The surface covered by the binder, on cytochrome c4 from Cellvibrionales, had two parts: a largely hydrophobic N-terminal helix with its flanking loops, and a more polar patch formed by helices later in the chain. The binder was a miniprotein of 64 residues in four helices.

Target sequence: MKTLTLSTLAAIGALLASSFSFADNHKLDQLLTSCAACHGGAGVSANPLWPNLAGQNDRYLADQLRAYRSGERINALMSGQAKNLSDGEIDALAAHYSQLPPAAAAGGELNEAGAHVRGRCISCHGIEGKPVNAEWPILAGQNAAYLKQQLMAFKSGERQGSLMNVVAAELTDSQIANVAEYFSQQQP

Starting binder sequence: QLESIIDFIASNPKYAKKMLMMKLKQYAKDNPDSKEDMEDALDLFDEIDDEEFVSFAKEILKNQ

All structures were computed, and the effect of each substitution was deduced from the predicted interface rather than measured. Each design was made from, and compared with, the best sequence up to that point, termed the template.

The first design, K25R, was predicted to bind far more tightly than the starting sequence. In binder helix 2, K25 had made no persistent contact, whereas the arginine formed a salt bridge with target D58 and lay against target R59. Binder K14 also gained a contact with target Q99. The longer side chain may have helped engage the polar patch in this background, although the contacts did not establish how much the salt bridge itself contributed. K25R was carried forward.

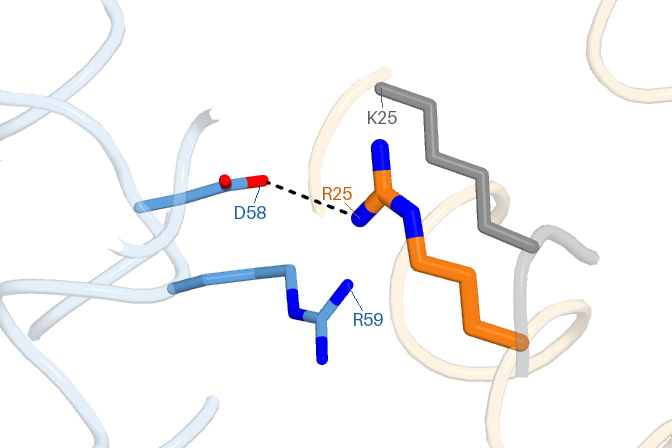
K25R beside target D58 and R59, with the old side chain in gray, the new one in orange and target residues in blue. Each close-up shows one of several predicted models, with close polar atoms joined by dashes; some don't hold up in repeat predictions, and the text doesn't count them.

L61S was expected to weaken the complex greatly. From helix 4, L61 had rested on target L16 and A17; serine held no lasting contact, and neighboring I60 lost touch with target I12. A small polar residue presumably left this hydrophobic face poorly covered, and leucine was retained.

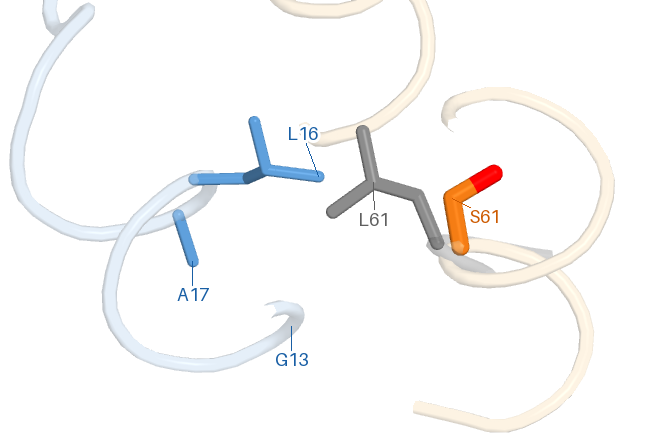
L61S with target G13, L16 and A17.

Incorporating M22L left the predicted affinity about the same. In helix 2, methionine had touched target D58, D91, A94 and A95, while leucine kept both aspartates and exchanged the alanines for R59. The salt bridge to target D58 passed from binder R25 to K18, which also reached target S98 and Q99, and binder K29 no longer lay near the like charge of target R59. These changes may have offset one another. The template kept M22.

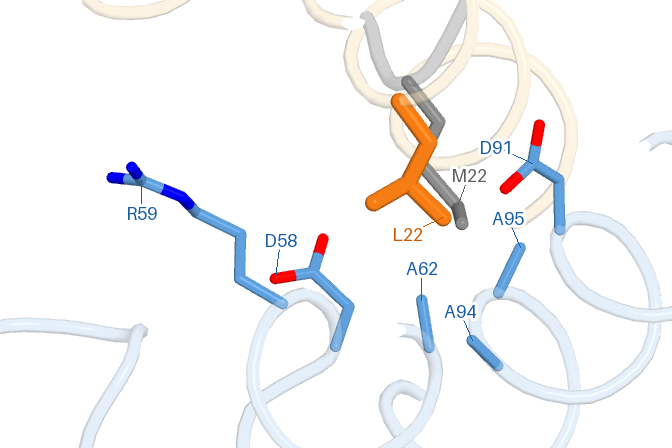
M22L among target D58, R59, A62, D91, A94 and A95.

Once I9R and R25Y were made together, the modelled interaction was severely undermined, and no reliable binding arrangement emerged. In the template, I9 of helix 1 had contacted target F20, and R25 had paired with target D58. A charge beside the phenyl ring or a bulky ring at the polar patch could each have been responsible. Neither substitution was kept.

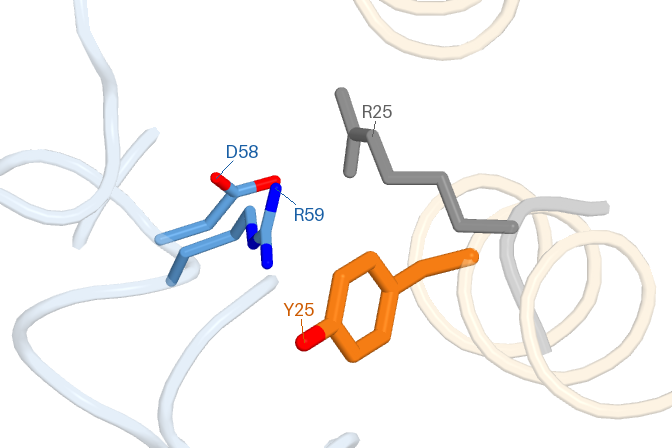
R25Y laid onto the earlier design's pose, near target D58 and R59.

The predicted effect of A16R with K18Q, both in helix 2, was strongly detrimental, and the binder could not be placed with confidence. A16 had sat against target F20, where arginine may have lacked room, and K18 had touched target D58 and A95, where glutamine removed a favorable charge. The two effects could not be separated, and the pair was discarded.

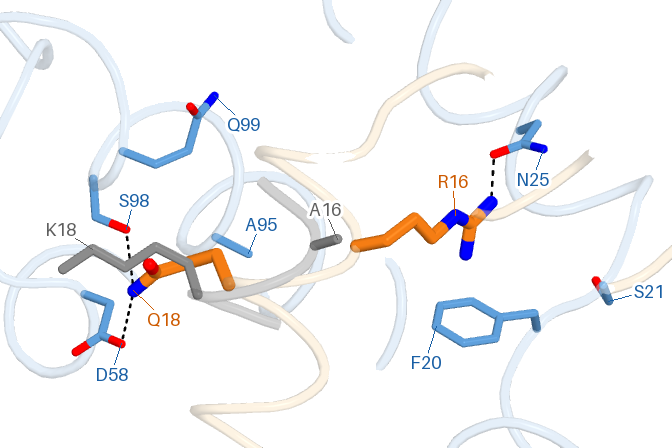
K18Q and A16R with target F20, S21, N25, D58, A95, S98 and Q99.

With L24F, the binder was predicted to be much looser than the template. Leucine at this helix 2 position had contacted target L15, and phenylalanine added target I12. However, binder L20, Y27 and A41 lost their respective contacts with target I12, A11 and L4. The ring probably disturbed the close fit around the target's N-terminal segment, so L24 remained.

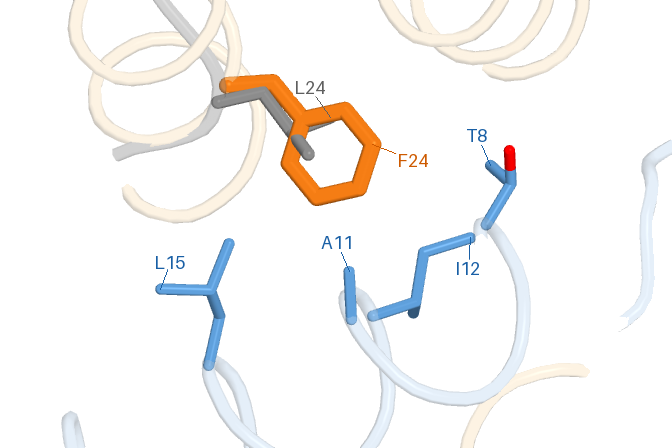
L24F facing target T8, A11, I12 and L15.

M19F, also in helix 2, was expected to weaken the complex. Phenylalanine retained methionine's contacts with target F20, D91, A92 and A95 and added S19, while binder K29 moved away from target R59. These contacts did not explain the decline, although a rigid ring may have fitted poorly between the two parts of the site. The substitution was not adopted.

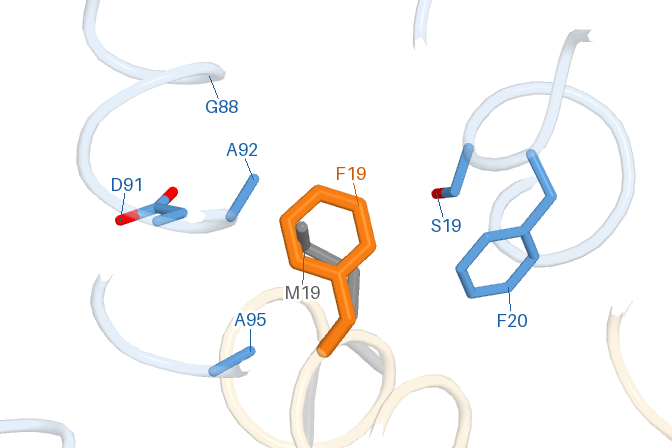
M19F surrounded by target S19, F20, G88, D91, A92 and A95.

Introducing F8Y and M19L together raised the predicted affinity. In helix 1, tyrosine met target F20 and N25 just as phenylalanine had. Leucine kept target F20, D91 and A95 but lost A92, and binder K23 gained target S19. A hydroxyl could suit the polar N25, and a compact leucine could fit more neatly, but neither substitution could be credited alone. This design became the template.

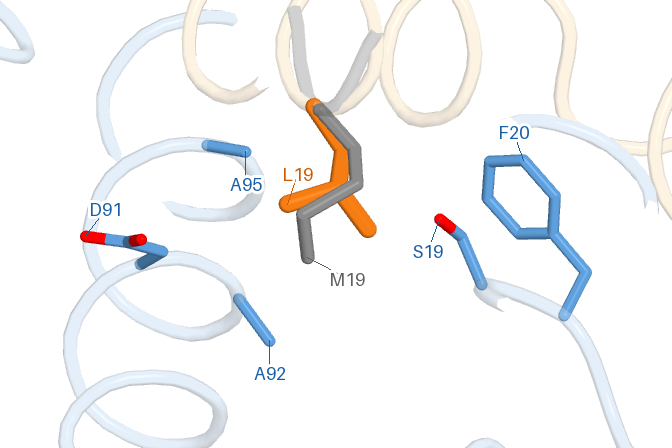
M19L with target S19, F20, D91, A92 and A95.

After L24I and L44Y were introduced, the computed interaction was heavily impaired, leaving the binder's position uncertain. L24 had contacted target L15, and L44, in helix 3, had covered target M1 and L4. Branching close to the helical backbone at the first site, or added bulk at the second, may have spoiled the fit. Both leucines were retained.

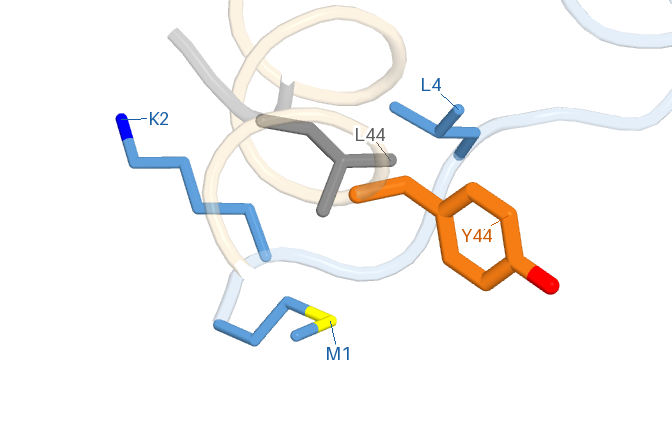
L44Y superimposed on the earlier design's pose, beside target M1, K2 and L4.

For K18E with D37E, the effect on predicted affinity was very unfavorable, and no dependable complex was obtained. K18 had contacted target A95, whereas D37, in helix 3, had only grazed target T5 and T8. Charge reversal near target D58 was a plausible cause, but was not tested alone. The template was unchanged.

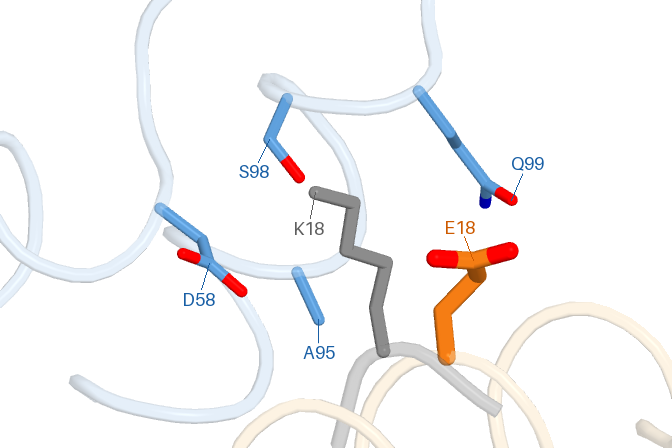
K18E near target D58, A95, S98 and Q99.

The design combining Y8R and K23R was likely a looser binder than the template. R8 kept the tyrosine's contacts with target F20 and N25, added F22 and hydrogen-bonded to the F20 backbone. In helix 2, K23 had lain against target L15 and S19; R23 kept L15 and hydrogen-bonded to S19 and the backbone of target G88. The added contacts did not account for the result, and the pair was set aside.

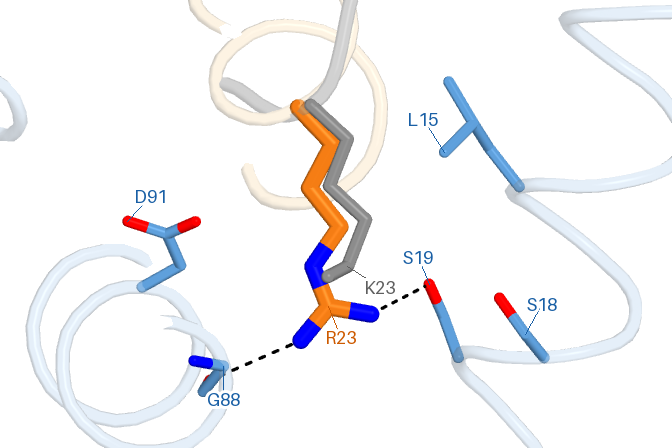
K23R with target L15, S18, S19, G88 and D91.

K23I was expected to destabilize the complex markedly, and gave no trustworthy binding geometry. Lysine had offered a flexible hydrocarbon stem to target L15 and a charged tip suited to the polar surroundings of target S19. The short, branched isoleucine presumably could not fill both roles, and was not kept.

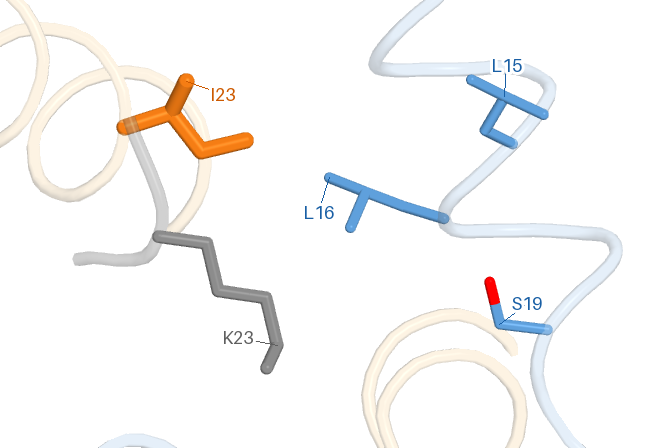
K23I beside target L15, L16 and S19.

Incorporating L2T and K23H reduced the predicted affinity. Position 2, in helix 1, had no sustained target contact with either residue. Histidine hydrogen-bonded to target S19 and D91 but lost lysine's contact with L15, while binder L19 and A57 gained target S19 and L16, respectively. Losing the L15 contact may have mattered, although an indirect effect of L2T could not be excluded. Neither was carried forward.

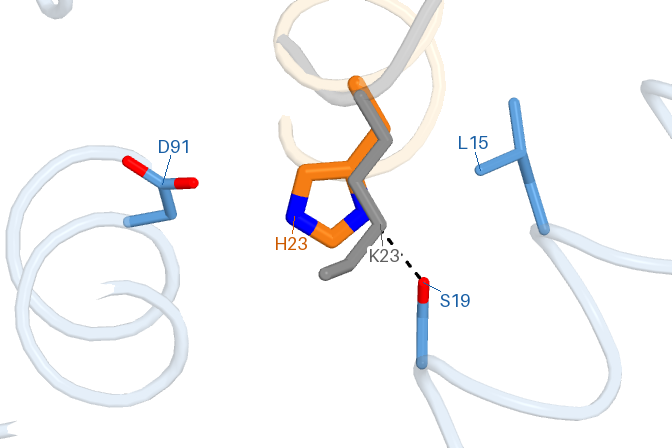
K23H with target L15, S19 and D91.

When K23R was made alone, the modelled interaction was weakened, showing that it could lower predicted affinity without Y8R. Arginine kept target L15, hydrogen-bonded to S19 and formed a salt bridge with D91, so the contacts offered no clear explanation. Lysine's particular combination of slenderness, flexibility and charge may have suited this position, and it was retained.

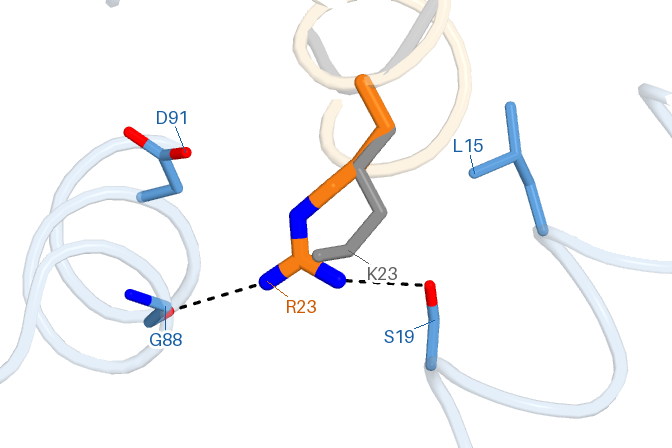
K23R among target L15, S19, G88 and D91.

No appreciable effect on affinity was predicted for the reversion R25K. Lysine made no persistent contact, giving up the salt bridge with target D58 but also avoiding the nearby like charge of target R59. The contrast with the large gain from K25R suggested that arginine mattered less once Y8 and L19 were present, for reasons the contacts did not reveal. The template kept R25.

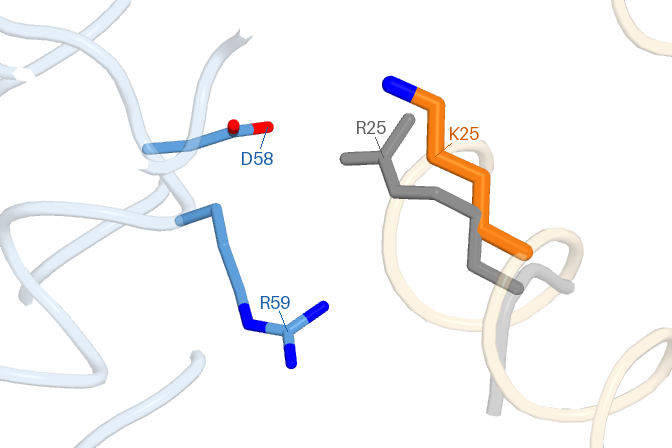
R25K beside target D58 and R59.

The best design overall thus carried F8Y, M19L and K25R. Its interface was predicted with confidence, and it was expected to bind far more tightly than the starting sequence.

Final binder sequence: QLESIIDYIASNPKYAKKLLMMKLRQYAKDNPDSKEDMEDALDLFDEIDDEEFVSFAKEILKNQ

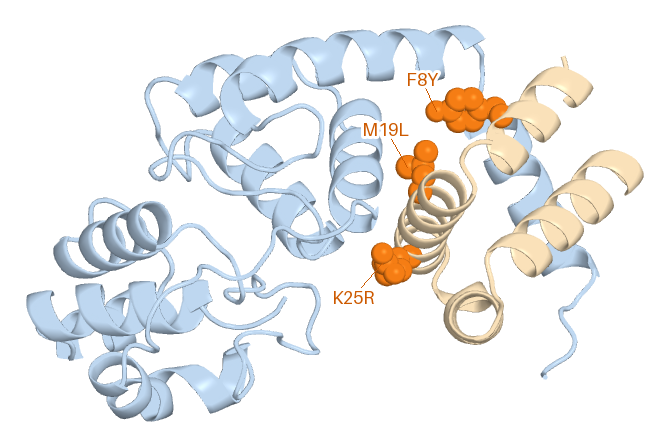
The whole final complex, with the target in pale blue, the binder in pale orange and side chains that differ from the start as orange spheres.

For this target, the predictions favored closely fitted hydrophobic coverage of the N-terminal segment, supplied by binder L20, L24, L44, F56, I60 and L61, with direct support for leucine at 24 and 61. Target F20 was enclosed by binder I5, Y8, I9, Y15, A16 and L19, and the preferred combination was tyrosine at 8 with leucine at 19. Toward the polar patch, they favored lysine at 23, methionine or leucine at 22, and probably positive residues at 18 and 25, with either arginine or lysine serving at 25 in the final background. They disfavored phenylalanine at 19 or 24, serine at 61 and every tested replacement of K23. Arginine beside target F20 and glutamate near target D58 were also suspect, though examined only in pairs of substitutions. Additional hydrogen bonds or salt bridges did not by themselves ensure tighter predicted binding.